Design review of a minibinder against a Roseobacteraceae receiver domain protein

The target was a response regulator receiver domain-containing protein from Roseobacteraceae, and the sequence used may be one domain of it.

Target sequence: MNHSSIPVPSKSSLLYVEDEVIVALDVSDGLEHELGFEVEMAHNLRTAMEKCDRMSFEYALLDMNLGNGENSLALGLRLAQKGTHVVFASGYNRNEIAEIESFQLIEKPFQLSDISAAFAAEREKCV

The binder was a minibinder of 64 residues with three helices.

Starting design: SYRERARRYLIREFLKKPEEELRAMKEKFRRMRREPGLSNYFLSKRMERIFEEAMREVFEALRQ

The site centered on a target helix carrying the hydrophobic Val21, Ile22, Val23 and Leu25 and the acidic Asp26 and Asp29. Around it lay the target's Glu20, Met41 and His43 and the stretch from Lys108 to Leu112. All structures and outcomes described here were computed, with none measured in an experiment. Each candidate was built on the current lead, meaning the best design up to that point, and compared with it.

The first candidate was Tyr9Met/Leu43Phe. Tyr9, in the binder's first helix, had rested against the target's Val21, Leu25, Met41 and His43 and hydrogen-bonded to that histidine. Leu43, in a binder loop, had covered the target's Ile22, Val23 and Asp26. The candidate ranked worse than the starting design. It could not be placed reliably on the target, and the effects of the two changes could not be separated.

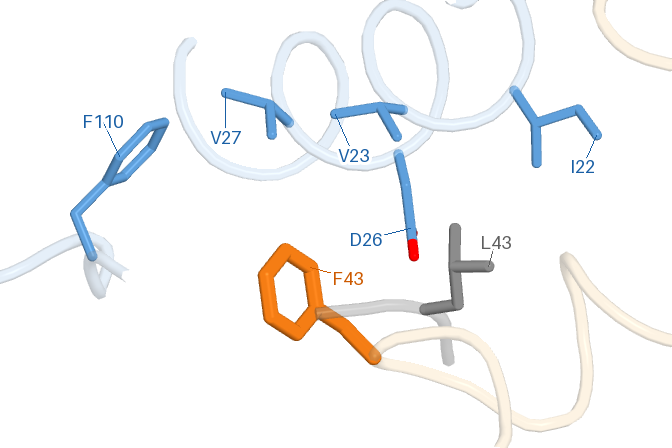
Leu43Phe is overlaid on the earlier pose near target Ile22, Val23, Asp26, Val27 and Phe110, with the old side chain gray, the new one orange and target residues blue. Here and below, any dashes link polar atoms that lie close in one sampled model; the discussion ignores those that don't recur across predictions.

Tyr9Leu/Phe42Glu replaced the same tyrosine along with a binder loop residue that had only grazed the target's Asp26, Phe110 and Gln111. Predicted binding was weaker, and the binder's position was uncertain. Leucine lacks the ring and hydroxyl of tyrosine, and glutamate may have brought negative charge near an acidic surface, so either could have contributed.

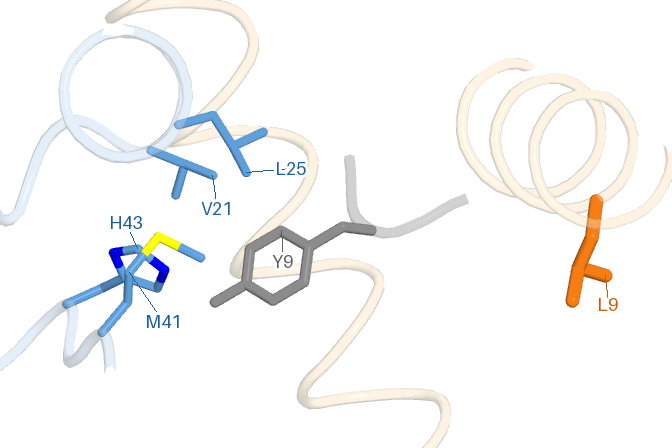
Tyr9Leu is overlaid on the earlier pose beside target Val21, Leu25, Met41 and His43.

Phe29Tyr added a hydroxyl to a ring in the binder's second helix that had made no lasting contact with the target. This candidate ranked better and became the current lead. The new tyrosine hydrogen-bonded to the target's Glu20 and leaned against its Ile22. Tyrosine probably suited this boundary because it could offer a donor to the carboxylate and a ring to the hydrophobic neighbor.

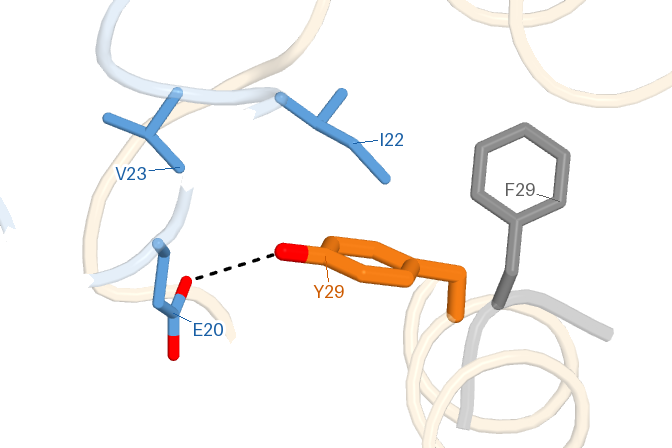
Phe29Tyr is shown with target Glu20, Ile22 and Val23.

With that tyrosine carried forward, the next candidate was Tyr2Ile/Leu43Arg. Tyr2, early in the binder's first helix, had lain against the target's Asp29, while binder Leu43 had still covered target Ile22, Val23 and Asp26. The pair was far inferior by the score and yielded no trustworthy pose. A charged arginine may have been a poor match for a partly hydrophobic spot despite the nearby aspartate, though the loss of binder Tyr2 could also have mattered.

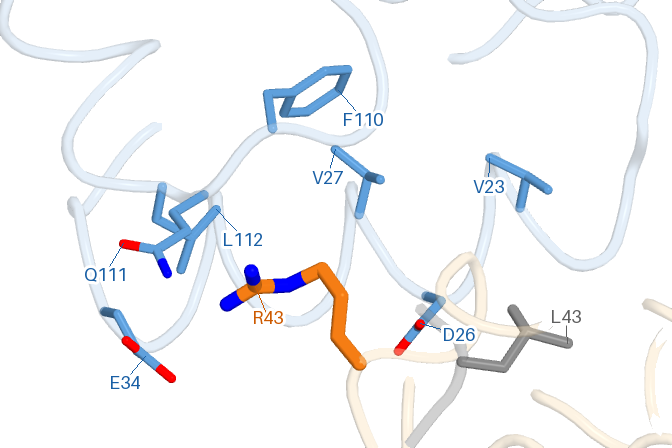
Leu43Arg is shown among target residues including Val23, Asp26, Val27 and Phe110.

Pro36Gly/Arg46Val changed a binder loop proline with no regular target contact and a third-helix arginine that had formed a salt bridge with the target's Asp29. It ranked far worse, leaving the binding geometry unresolved. Valine cannot make that salt bridge, and glycine may have loosened the loop, but neither was tested alone.

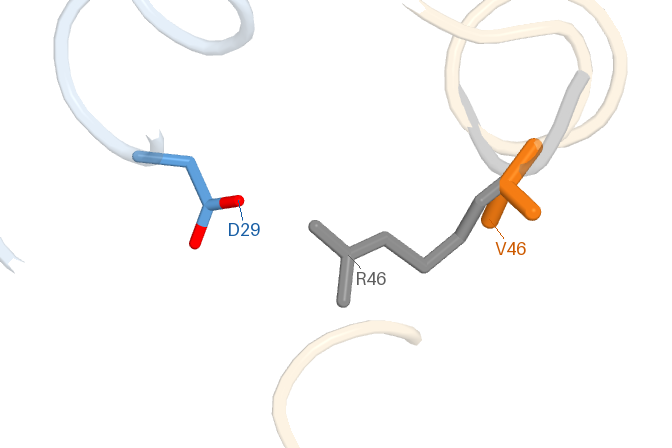
Arg46Val is shown with target Asp29.

Tyr9Leu/Phe42Glu then came up again, this time on the lead containing Phe29Tyr. Binder Tyr9 had the same partners as before, and binder Phe42 just brushed the target's Asp26. Predicted binding was much weaker than for the current lead, again without a dependable pose. The added tyrosine in the second helix evidently did not make this pair tolerable.

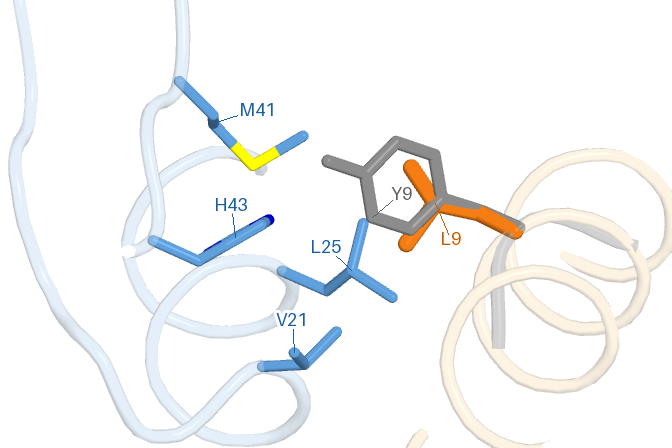
Tyr9Leu is laid onto the lead's pose near target Val21, Leu25, Met41 and His43.

Tyr9Asn/Met47Tyr altered the tyrosine beside the target's His43 together with a third-helix methionine that had spanned target Ile22, Leu25 and Asp26. The combination was computed to be highly unfavorable, and no new contacts could be assigned with confidence. Asparagine may have been too short and polar to cover the hydrophobic surface, while a rigid ring may have fitted less easily than flexible methionine.

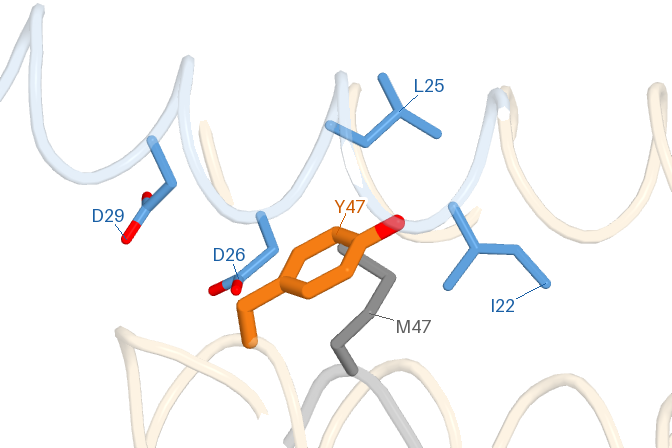
Met47Tyr is shown with target Ile22, Leu25, Asp26 and Asp29.

Leu10Tyr was a single change in the binder's first helix, where leucine had nestled against the target's Val21, Ile22 and Leu25. It ranked far below the current lead. No reliable complex emerged, but the likely explanation was that this hydrophobic patch had little room for a larger side chain with a polar tip.

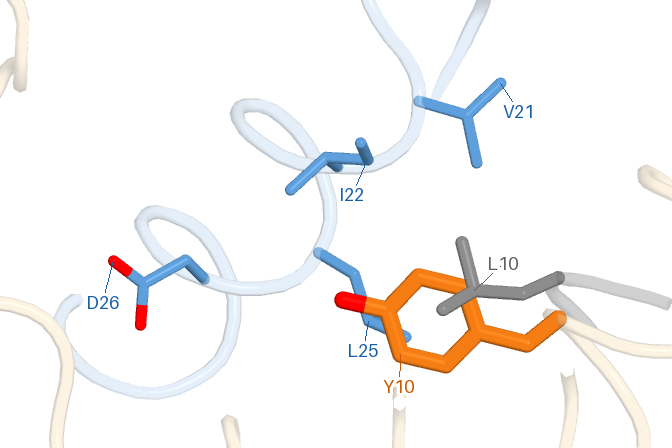
Leu10Tyr is shown with target Val21, Ile22, Leu25 and Asp26.

Asn40Ser shortened a binder loop residue that had touched the target's Lys108. The ranking was essentially unchanged, and the current lead stayed. Serine kept that contact, and binder Tyr2 picked up a hydrogen bond to the backbone of target Leu25. Either small polar side chain seemed adequate here.

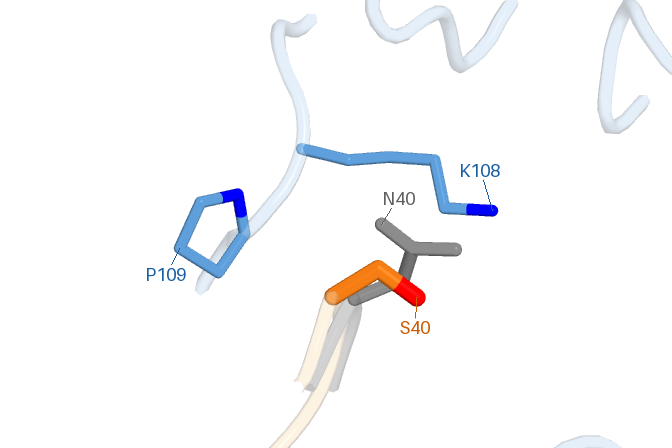
Asn40Ser is shown with target Lys108 and Pro109.

Tyr9Ile/Ser44Arg replaced the ring lying over target Val21, Leu25, Met41 and His43, plus a binder loop serine that had held the target's Asp26 through backbone and side-chain hydrogen bonds. By the score it was far inferior, and its placement was uncertain. Isoleucine could not reproduce the bond to histidine, and arginine, although opposite in charge to aspartate, may have been too long to stand in for serine. The blame could not be divided between them.

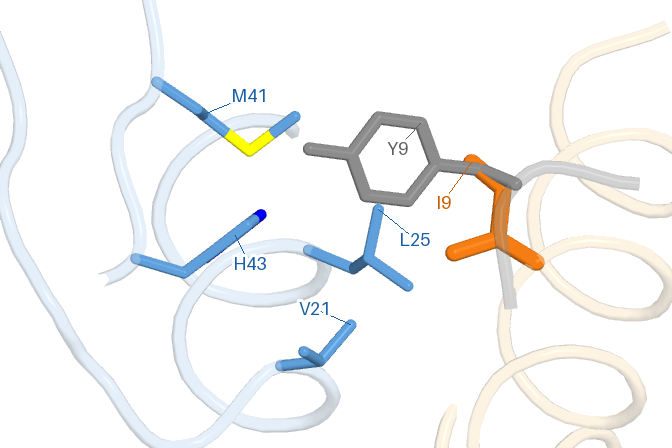
Tyr9Ile is shown with target Val21, Leu25, Met41 and His43.

In Glu13Arg/Leu43Ala, the binder's first-helix glutamate had contacted target Val21, and its loop leucine had contacted target Ile22, Val23 and Asp26. The result was computed to be unfavorable, with no well-defined pose. Alanine would have left hydrophobic surface uncovered, although the charge reversal might also have played a part.

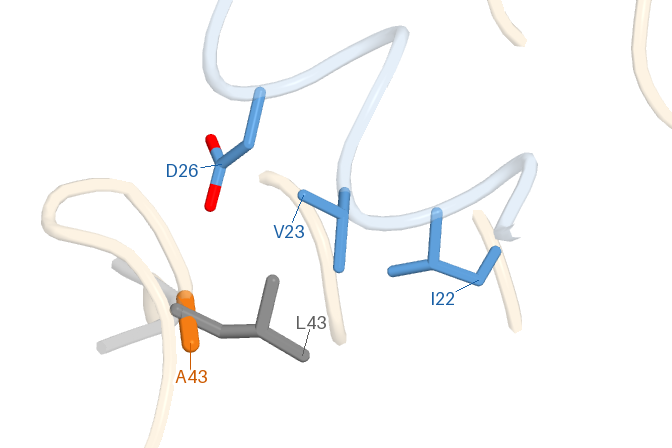
Leu43Ala is shown with target Ile22, Val23 and Asp26.

Phe51Leu reduced a side chain in the binder's third helix that had pressed against the target's Ile22. This one ranked worse. Leucine still reached that isoleucine, but binder Leu10 lost its contact with target Val21. The larger ring may therefore have supported the surrounding packing as well as making its own contact.

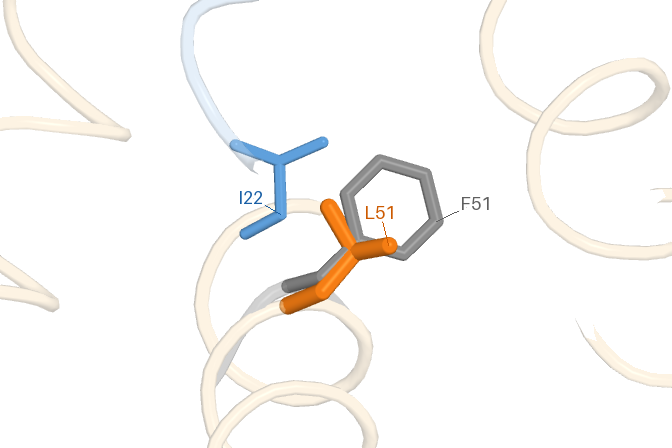
Phe51Leu is shown with target Ile22.

Phe42Pro changed the binder loop residue that only skimmed the target's Asp26. Predicted binding stayed about the same, and the change was not kept. Proline made an equally marginal contact, suggesting that the aromatic ring had contributed little.

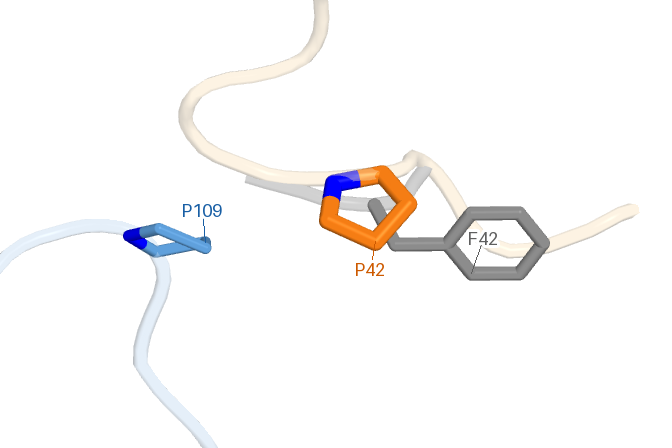
Phe42Pro is shown with target Pro109.

Asn40Ser/Tyr41Glu changed neighbors in the binder loop. The asparagine had touched target Lys108, and the tyrosine had lain across target Val23, Asp26 and Val27. The candidate was inferior by the score. Serine now only grazed target Asp26, and glutamate found no steady partner. Because Asn40Ser alone had been neutral on this same lead, Tyr41Glu was the likely cause, plausibly by trading a packing ring for a negative charge near an aspartate.

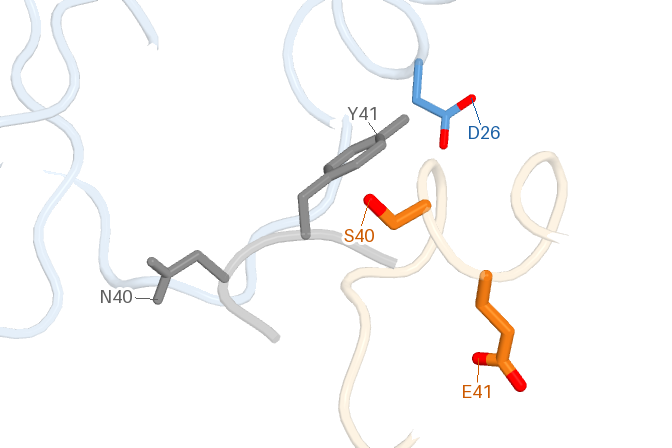
Asn40Ser/Tyr41Glu is shown near target Asp26, with the old binder laid onto the new pose.

Arg33Phe replaced an arginine in the binder's second helix that had no persistent target contact. Predicted binding was much stronger, and this candidate became the current lead. The phenylalanine settled against target Ile22. Elsewhere, hydrogen bonds appeared from binder Tyr2 to the backbone of target Leu25, from binder Tyr29 to the backbone of target Val21, and from binder Tyr41 to target Glu18. The ring probably extended the hydrophobic enclosure around the isoleucine and helped seat the wider interface.

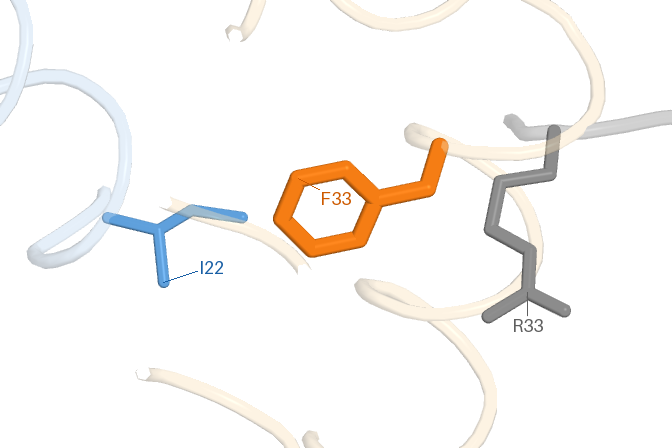
Arg33Phe is shown near target Ile22, with the old binder laid onto the new pose.

On that lead, Leu43Tyr enlarged the binder loop leucine, which then sat against target Ile22 and Val23. The change was computed to be strongly unfavorable. Tyrosine made only a glancing contact with target Asp26. Binder Leu10 gained contact with target Ile22, but binder Phe33 lost it, and the bonds from binder Tyr29 to target Val21 and from binder Tyr41 to target Glu18 disappeared. The bulkier residue seemed to have unseated its neighbors. A need for leucine's size and character would also fit the earlier candidates carrying phenylalanine, arginine or alanine here, though each had a second change.

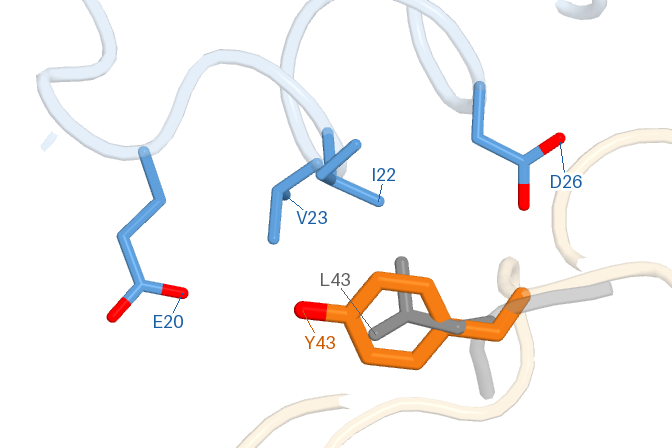
Leu43Tyr is shown with target Glu20, Ile22, Val23 and Asp26.

Tyr41Phe/Phe42Pro also lay in the binder loop. In the current lead, binder Tyr41 had hydrogen-bonded to target Glu18 and Lys108 and rested on target Val23, Lys108 and Phe110, while binder Phe42 had touched target Pro109. The pair ranked better and was kept. The new phenylalanine lay against target Asp26, Val27, Phe110, Gln111 and Leu112, and proline lightly brushed target Asp26 and Phe110. Binder Asn40 gained a backbone-to-backbone hydrogen bond with target Phe110, and binder Leu43 regained target Asp26. Losing the hydroxyl may have let the ring move to a more hydrophobic spot while proline constrained the loop. Phe42Pro had been neutral on an earlier lead, but Tyr41Phe was never tested alone, so the credit belonged to the pair.

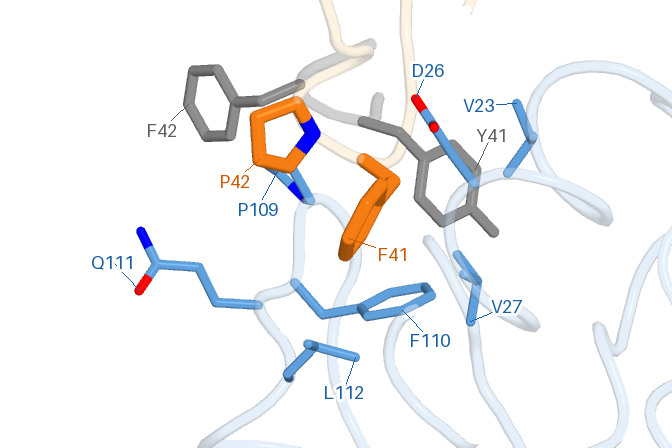
Tyr41Phe/Phe42Pro is shown with target Val23, Asp26, Val27 and Pro109 through Leu112.

The best design overall carried Phe29Tyr/Arg33Phe/Tyr41Phe/Phe42Pro. It ranked far better than the starting design, and its interface was predicted with confidence.

Final design: SYRERARRYLIREFLKKPEEELRAMKEKYRRMFREPGLSNFPLSKRMERIFEEAMREVFEALRQ

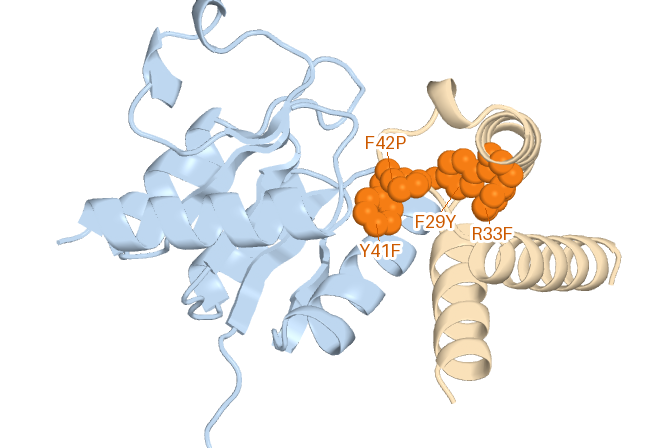
The whole final complex is shown with the target pale blue, the binder pale orange and the side chains that differ from the start as orange spheres.

Taken together, the predictions favored a close hydrophobic fit around the target's Ile22 and its helical neighbors. The binder supplied this with leucines at positions 10 and 43, phenylalanines at 33 and 51, and methionine at 47. At the edges, the favored design had binder Tyr29 bonding to target Glu20, binder Tyr9 to target His43, and binder Tyr2 to the backbone of target Leu25. It met the target's acidic Glu20, Asp26 and Asp29 with binder Lys28, Ser44 and Arg46, respectively. In the binder loop, the predictions favored phenylalanine at 41 paired with proline at 42, and tolerated serine at 40. Support for binder positions 2, 9, 44, 46 and 47 came only from modelled contacts and paired changes, and binder Lys28 was never varied.

The predictions argued most clearly against tyrosine at binder positions 10 or 43, and also against leucine at 51 and an acid at 41. Every candidate that gave up binder Tyr9 or Leu43 ranked lower, making those sensible residues to keep while fitting additional rings around the rim of the hydrophobic patch.